Engineer: The surface this binder covers is a mixed one: helical stretches and nearby loops, dense with charged side chains but broken by a few greasy spots. It belongs to an ACT domain-containing protein from an unclassified Candidatus Micrarchaeota, and the binder is an antibody Fv. Residues are counted straight along each chain.
Target sequence: MKELHVIAANQPGVLAGISDALYAENVNIESIVAESMGDNGVIRLLTRDAVKARKALEGLGYKVMDSDILVLGLADKPGELARISHLLGENGVNIENVYLLSKEQNTTFLAMRVSDYNHARKLLVREVRD
Starting binder, heavy and light: VH: QVQLVQSGAEVKKPGESVKVSCKASGYTFTHYESHWVRQAPGQGLEWMGWIEPFLNDQQYNEKFKGRVTITADKSTSTAYMELSSLRSEDTAVYYCARLLLIGAYWGQGTTVTVSS VL: DIQMTQSPSSLSASVGDRVTITCKASQNIKDYLAWYQQKPGKAPKLLISSASSLQSGVPSRFSGSGSGTDFTLTISSLQPEDFATYFCQQMNGLTYTFGQGTKVEIK

In silico complex, binder last:
């Protein structure tokens, strides 16, 4: 799973154009965030189709940045995110972004961008869903 | 430095119970699982179970389920393993451990001898 | 439960020999395997994590390989301090399982 992000002009129709290009490349989007920041916006997307997504976005003229993302399955109960956040923090892993992917029977699926993907994966063996 | 210090050796009779303690230092106890592993004389390592003290979750090896209870005291950073209905086959060294793929730390072991 | 089958159960070797120990999981455990060394009267010592990652302070003559179900620990040139029992351990899921061990003895 990859997180891709681009900086885009904050203008009408920009997200529609991006969405059309991703659709044309048959990209499966797991999550997408678009935020306005004055004259520009940040668009982040999570996908397992990173090669196709990069092609679509570069085809529109965007510079694309990507990062590995952890997919986690947590028991759907209070305190699970706190528990893993403490474990990661004490082992020098910073959580940079968190996305809710889905809730399924007794399991919450999250995606995380972290400062050290390989270290985090080894800390969270039971939670990782790759 | 991570340290795990266990209680002293125990001599027990069949049918009795034993409770072994494991005091953790050098790390935040509630943020890690504490595991229990035993080793009978001349035998291999046998995983017994773990406790996650932050949420008070446990997992047991099915072989010991019903006879083993693993607990934790957050205020003293101490894990406990209690094994009931002891048999001579339970004669072993009992280890507590912090087991992660990134590193493992083991207590010094506690010898439990069960003899009639 | 995931069964871990370790072989051989014992071997005799001389200083300088190349030693190979194998571990087979009853199901796919990815790279979630650890190797331990244990000397008499001592707690186990972690040598290799994630099938191939050498722990800090462990000599480079130790190496691990494999993924899925078949794993190997190799000692490229056996030293006097390497005579010990070696265990593999799976860490895939809620329960943990050790292999039965391999005793490495001086020839």
């Amino acid at each position: 799973m990859k997180e891709l992000h681009v900086i885009a002009a904050n203008q009408p129709g920009v997200l529609a154009g991006i969405s059309d290009a991703l659709y044309a490349e048959n990209v499966n989007i797991e999550s997408i965030v678009a935020e306005s920041m004055g004259d520009n916006g940040v668009i982040r997307l999570l996908t397992r189709d990173a090669v196709k997504a990069r092609k679509a976005l570069e085809g529109l003229g965007y510079k694309v940045m990507d990062s590995d993302i952890l997919v986690l399955g947590l028991a759907d109960k209070p305190g699970e995110l706190a528990r893993i956040s403490h474990l990661l923090g004490e082992n020098g892993v910073n959580i940079e972004n968190v996305y809710l992917l889905s809730k399924e029977q007794n399991t919450t699926f999250l995606a995380m961008r972290v400062s050290d993907y390989n270290h985090a994966r080894k800390l969270l063996v039971r939670e990782v869903r790759d | 430095q991570v340290q795990l210090v266990q209680s002293g050796a125990e001599v027990k009779k069949p049918g009795e119970s034993v409770k072994v303690s494991c005091k953790a230092s050098g790390y935040t106890f509630t943020h890690y699982e504490s595991h229990w592993v035993r080793q009978a004389p001349g035998q291999g390592l046998e995983w017994m179970g773990w406790i996650e003290p932050f949420l008070n979750d446990q997992q047991y090896n099915e072989k010991f389920k019903g006879r083993v209870t693993i607990t934790a005291d957050k205020s003293t950073s101490t894990a406990y393993m209690e094994l009931s209905s002891l048999r001579s086959e339970d004669t072993a060294v009992y280890y507590c451990a912090r087991l992660l793929l990134i590193g493992a730390y083991w207590g010094q072991g506690t010898t439990v001898t069960v003899s009639s | 439960d995931i069964q871990m089958t370790q072989s051989p159960s014992s071997l005799s070797a001389s200083v300088g020999d190349r030693v190979t120990i194998t571990c087979k999981a009853s199901q796919n455990i990815k790279d979630y395997l650890a190797w331990y060394q244990q000397k008499p009267g001592k707690a186990p010592k972690l040598l290799i994590s994630s099938a191939s990652s050498l722990q800090s302070g462990v000599p480079s003559r130790f190496s691990g390989s494999g993924s899925g179900t078949d794993f190997t620990l190799t000692i490229s040139s056996l030293q006097p301090e390497d005579f010990a029992t070696y265990f593999c351990q799976q860490m895939n899921g809620l329960t943990y399982t050790f292999g039965q061990g391999t005793k490495v003895e001086i020839k």
What holds the two together at the outset?

Analyst: On the target's helices, Glu90 and Asn91 hydrogen-bond with heavy Tyr32, which also packs on Leu87. Heavy Phe54 and Leu55 lie over the stretch from Gly79 to His86. Heavy Leu101 and Ile102 cover Lys122, Val125 and their neighbours. Charge pairs sit around these: heavy Glu33 with the target's Arg126, heavy Asp57 with its Lys77, and light Asp31 with its Arg121. All of this is computed, not measured: a structure prediction model supplies the poses, and its scoring of the interface is the basis for every effect reported here.

Engineer: Step one is heavy Tyr32 to Phe, in CDR-H1. Tighter, looser, or same binding?

Analyst: Looser, by prediction, so the starting design remains the running best. Tyr32 packs on the target's Leu87 and Glu90 and hydrogen-bonds to Glu90 and Asn91. Phe32 is not placed with confidence, so its new contacts can't be read. The likely reason is the missing hydroxyl: Phe keeps the ring but has no side-chain polar group for that polar pair.

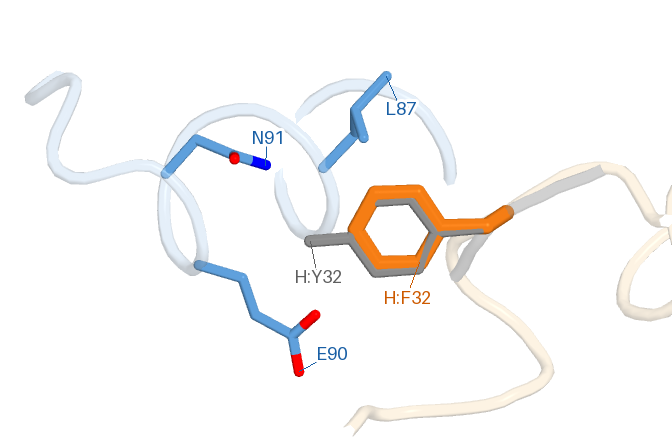
Heavy Tyr32 to Phe laid onto the earlier design's pose, with the old side chain gray, the new one orange and the target's Leu87, Glu90 and Asn91 blue. Each close-up shows one of several predicted models, with close polar atoms joined by dashes; the text goes by what most predictions agree on, which may be fewer bonds.

Engineer: Step two also starts from the original design: heavy Asp57 to Asn, in CDR-H2. What is the effect on binding?

Analyst: Positive, as predicted, and Asn57 joins the running best. Asp57 forms a salt bridge with the target's Lys77 but sits close to Glu80, which carries the same negative charge. Asn57 keeps a hydrogen bond to Lys77. Probably, shedding the repulsion from Glu80 is worth more than the full salt bridge.

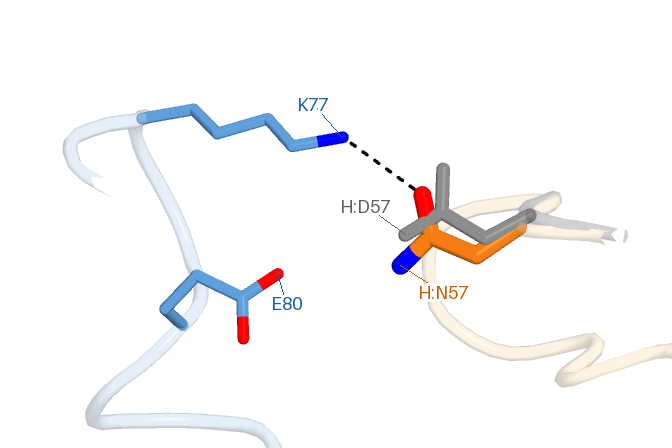
Heavy Asp57 to Asn, with the target's Lys77 and Glu80.

Engineer: Step three puts Asp back at heavy 57 and adds a second substitution, light Leu94 to Asp in CDR-L3. Is the pair an improvement?

Analyst: No; predicted binding is neither better nor worse, and the running best keeps heavy Asn57 and light Leu94. Asp57 regains its salt bridge with Lys77 along with the unfavourable closeness to Glu80. Light Leu94 has only slight contact with the target's Arg126, whereas Asp94 packs against it and forms a salt bridge. That new charge pair may offset the cost of restoring Asp57, but light Asp94 is not tested alone.

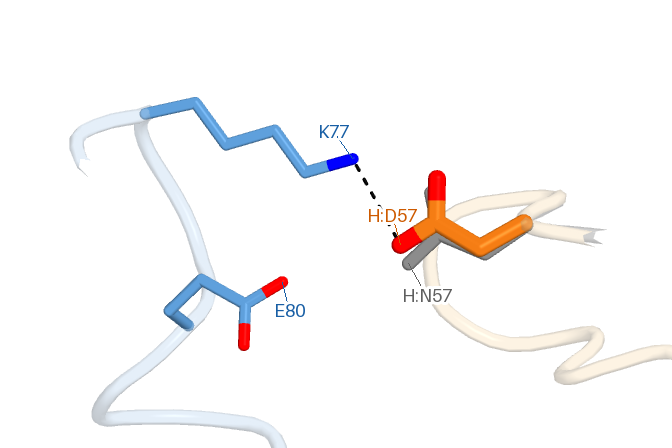
Heavy Asn57 to Asp, with the target's Lys77 and Glu80.

Engineer: Step four is heavy Leu100 to Tyr, in CDR-H3. Does it cost us anything?

Analyst: No, it is predicted to gain binding, and Tyr100 is carried forward. Leu100 makes only marginal contact with the target's Leu123. Tyr100 packs on Leu87 instead. The larger aromatic side chain plausibly makes better use of that greasy spot on the helix.

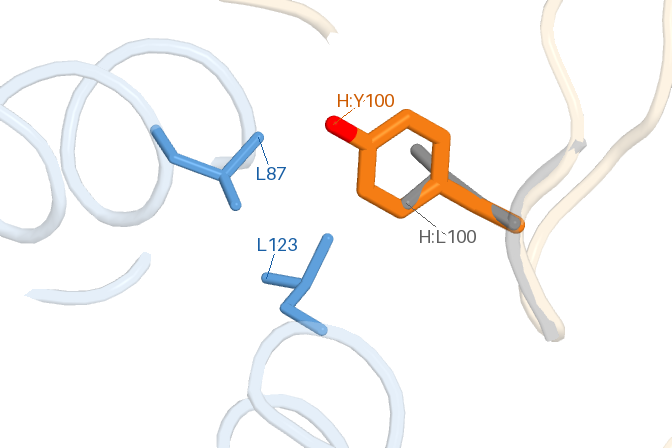
Heavy Leu100 to Tyr, with the target's Leu87 and Leu123.

Engineer: With Tyr100 in place, step five is heavy Leu55 to Tyr, in CDR-H2. Verdict: tighter, looser, or same?

Analyst: Looser, and by a large predicted margin, so Leu55 stays. Leu55 packs on the target's Gly79, Glu80 and Arg83. Tyr55 packs on Lys77 and Glu80 and adds hydrogen bonds to the backbone of Pro78 and Glu80. Its neighbours suffer, though: heavy Glu52 no longer packs on Arg83, and heavy Phe54 gives up Ala82 and His86 while gaining Gly79. The bulkier side chain may be disturbing contacts around it that matter more than its own new bonds.

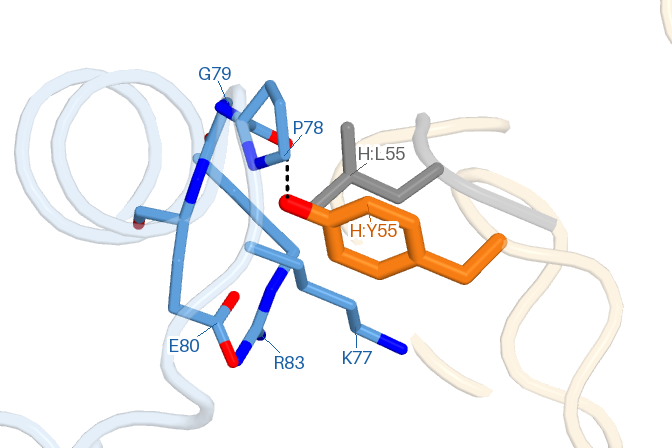
Heavy Leu55 to Tyr, with the target's Lys77, Pro78, Gly79, Glu80 and Arg83.

Engineer: Step six joins heavy Tyr32 to Asn with heavy Leu55 to His. The effect?

Analyst: Negative, and strongly so in the prediction; neither is kept. Tyr32 supplies packing on Leu87 and hydrogen bonds to Glu90 and Asn91, while Leu55 packs on Gly79, Glu80 and Arg83. Neither replacement is placed confidently. Asn is polar but lacks Tyr's ring, and His is more polar than Leu, so both may give up greasy contact. The damage can't be divided between them.

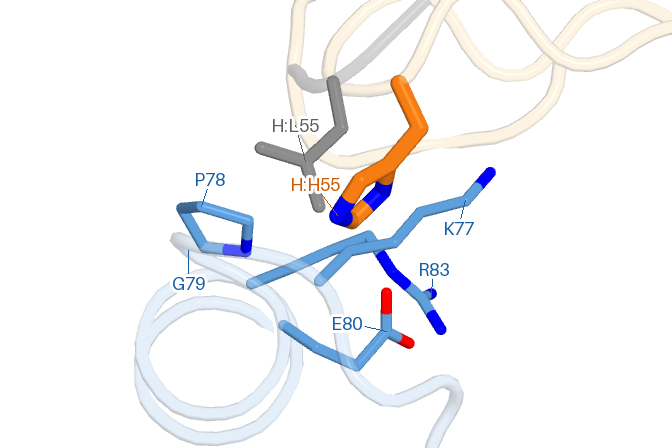
Heavy Leu55 to His, with the target's Lys77, Pro78, Gly79, Glu80 and Arg83.

Engineer: Step seven is heavy Leu101 to Ser, in CDR-H3. Does the variant represent an improvement?

Analyst: No, a predicted regression, and Leu101 stays. Leu101 packs on the target's Lys122 and Val125; Ser101 still reaches Lys122 but loses Val125. A small polar side chain is probably a poor partner for a greasy valine.

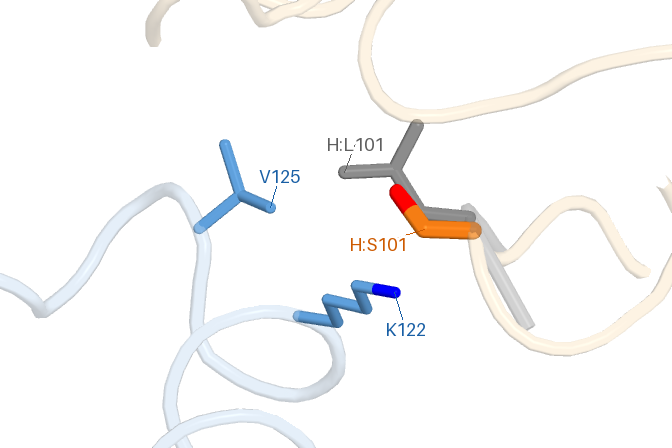
Heavy Leu101 to Ser, with the target's Lys122 and Val125.

Engineer: Step eight pairs heavy Glu33 to Asp, in CDR-H1, with light Ser50 to Leu, in CDR-L2. Does that cost us binding?

Analyst: No, binding is predicted to improve, and both substitutions enter the running best. Asp33 keeps the salt bridge that Glu33 makes with the target's Arg126. Light Ser50 only grazes Lys122, while Leu50 packs on both Arg121 and Lys122. The added packing is a plausible source of the gain, since the charge pair is simply preserved, but the two are not separated.

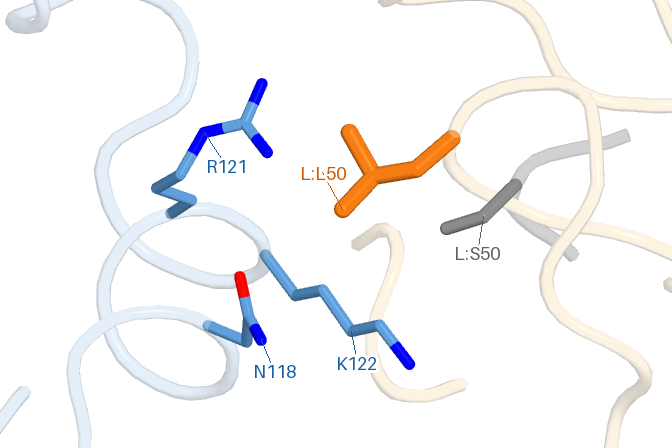
Light Ser50 to Leu, with the target's Asn118, Arg121 and Lys122.

Engineer: On that design, step nine makes two light-chain substitutions: Tyr32 to Lys in CDR-L1 and Met91 to Phe in CDR-L3. Tighter, looser, or same?

Analyst: Tighter, by prediction, and both are carried forward. Light Tyr32 packs on the target's Val125 and Val128. Lys32 gives that up for a hydrogen bond to the backbone of Val128, though it sits near the like-charged Arg121. Phe91 holds the packing on Val125 that Met91 has. An aromatic, nonpolar side chain suits that valine, but the pair shares the credit.

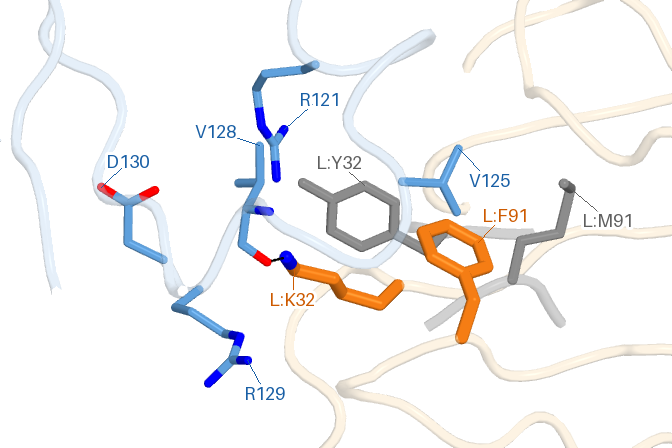
Light Tyr32 to Lys and light Met91 to Phe, with the target's Arg121, Val125, Val128, Arg129 and Asp130.

Engineer: Step ten combines heavy Leu55 to Arg with light Lys32 to Trp. The effect?

Analyst: Negative, with a large predicted loss; Leu55 and Lys32 remain. In the running best, Leu55 packs on the target's Gly79 and Glu80, and light Lys32 bonds to the backbone of Val128. Neither newcomer has a confident placement, so the contacts can't say which does more harm or why.

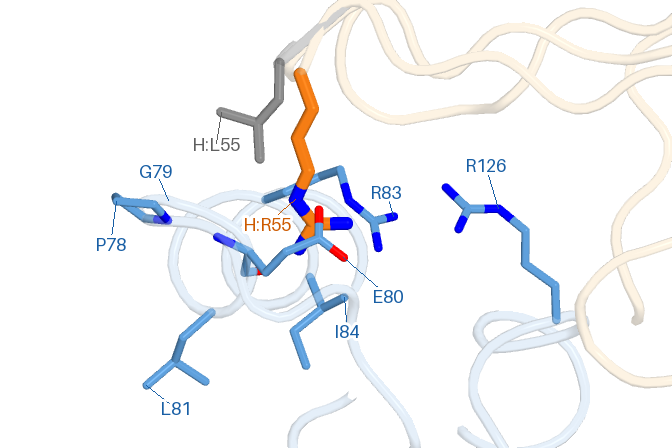
Heavy Leu55 to Arg laid onto the earlier design's pose, with the target's Pro78, Gly79, Glu80, Leu81, Arg83, Ile84 and Arg126.

Engineer: Step eleven pairs heavy Leu101 to Ile with light Tyr96 to Lys, in CDR-L3. An improvement?

Analyst: No, a severe regression in the prediction, and neither is kept. Ile101 still packs on the target's Lys122 and Val125, but the backbone-to-backbone hydrogen bond with Lys122 is gone. Light Tyr96 packs on Val125; Lys96 hardly meets it. Heavy Tyr100 also loses Leu87, and light Lys30 loses Asp130. A charged side chain facing Val125 may be part of the problem, but the blame stays shared.

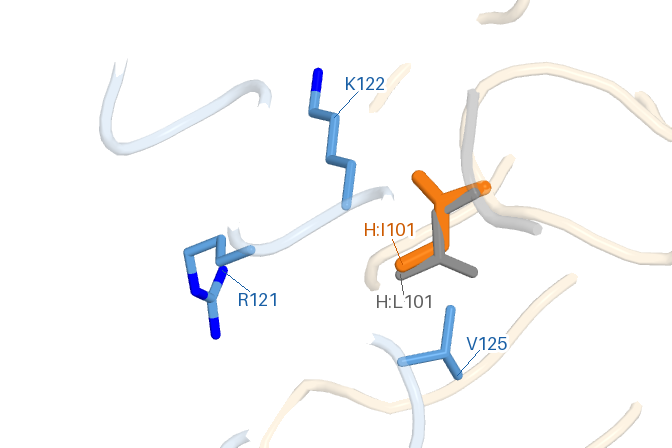
Heavy Leu101 to Ile, with the target's Arg121, Lys122 and Val125.

Engineer: Step twelve is heavy Leu99 to Ala, in CDR-H3. Does it cost us anything?

Analyst: Yes, binding is predicted to be lost, so Leu99 stays. Its own contacts don't explain much: Leu99 only brushes the target's Val125, and Ala99 has no steady contact. Elsewhere, heavy His31 stops packing on Glu90 and light Tyr96 on Val125. Perhaps the smaller side chain supports the surrounding binder less well.

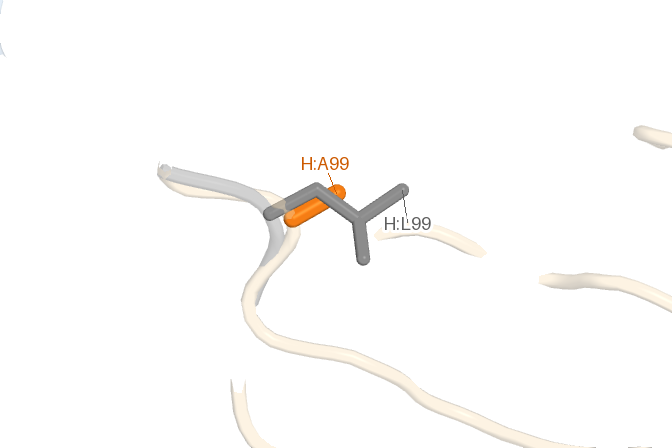
Heavy Leu99 to Ala, with no target residue close enough to be drawn.

Engineer: Step thirteen joins heavy Ile102 to Gln, in CDR-H3, with light Lys32 to Ile. Verdict?

Analyst: Looser, by prediction; the running best is unchanged. Gln102 keeps Ile102's packing on the target's His119, Lys122 and Leu123, and adds a hydrogen bond to Asn91 and a backbone-to-backbone one with Lys122. Those gains don't account for a loss. Light Ile32, being nonpolar, can't replace Lys32's side-chain bond to the backbone of Val128, which may contribute, but the pair isn't separated.

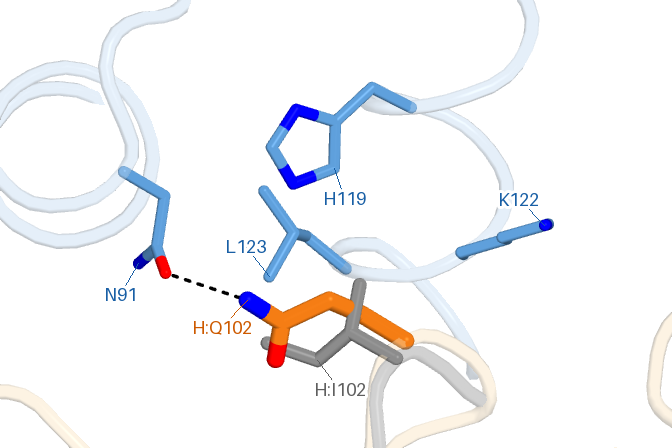
Heavy Ile102 to Gln, with the target's Asn91, His119, Lys122 and Leu123.

Engineer: Step fourteen is heavy Leu55 to Phe. In a word?

Analyst: Negative, as predicted, and Leu55 stays. Phe55 keeps the packing on the target's Gly79 and Glu80 and even adds Arg83, while neighbouring heavy Phe54 loses Ala82. That one lost contact hints that the larger ring crowds its neighbour, but the contacts explain the result only partly.

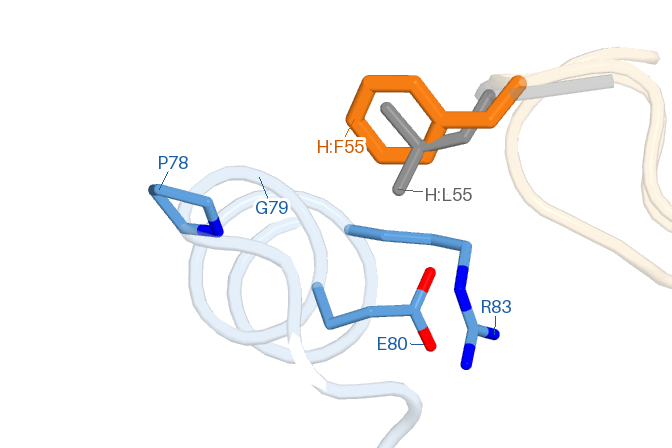
Heavy Leu55 to Phe, with the target's Pro78, Gly79, Glu80 and Arg83.

Engineer: Which design stands as the overall best?

Analyst: The one from step nine, predicted to be far better than the start. It carries heavy Asp33, Asn57 and Tyr100, and light Lys32, Leu50 and Phe91.
Final binder, heavy and light: VH: QVQLVQSGAEVKKPGESVKVSCKASGYTFTHYDSHWVRQAPGQGLEWMGWIEPFLNNQQYNEKFKGRVTITADKSTSTAYMELSSLRSEDTAVYYCARLYLIGAYWGQGTTVTVSS VL: DIQMTQSPSSLSASVGDRVTITCKASQNIKDKLAWYQQKPGKAPKLLISLASSLQSGVPSRFSGSGSGTDFTLTISSLQPEDFATYFCQQFNGLTYTFGQGTKVEIK

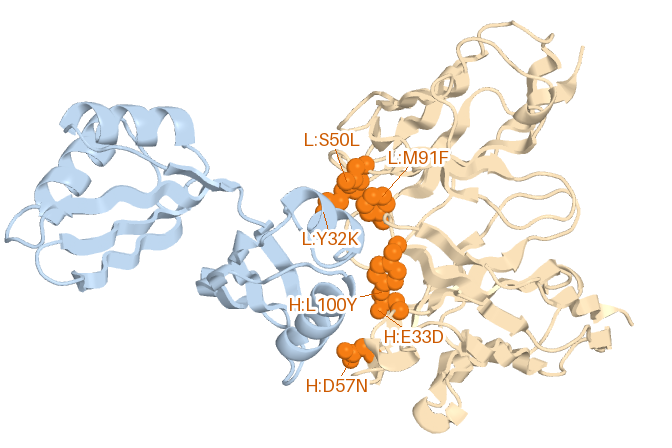
The whole final complex, target pale blue and binder pale orange, with the side chains that differ from the start as orange spheres.

Engineer: So what does this target want from a binder?

Analyst: The predictions favor Tyr at heavy 32, with both ring and hydroxyl, against Leu87, Glu90 and Asn91. Heavy 55 wants Leu: Tyr and Phe each do worse alone, and His and Arg fare badly in pairs. Heavy 57 favors neutral, polar Asn, which bonds to Lys77 without setting a negative charge beside Glu80. In CDR-H3, Tyr at 100 suits Leu87, and Leu at 101 suits Lys122 and Val125; Leu99 is also worth keeping, for reasons less clear.

Around the edge, an acid at heavy 33 answers Arg126. Light Leu50 and Phe91 offer greasy packing over Arg121, Lys122 and Val125, and light Lys32 reaches the backbone of Val128, but these gains come from paired substitutions and stay less certain. What the predictions advise against is extra bulk at heavy 55, a small polar side chain at heavy 101, and, more tentatively, a charge at light 96 by Val125. New hydrogen bonds alone are no guarantee: heavy Tyr55 gains them and is still predicted to bind much worse.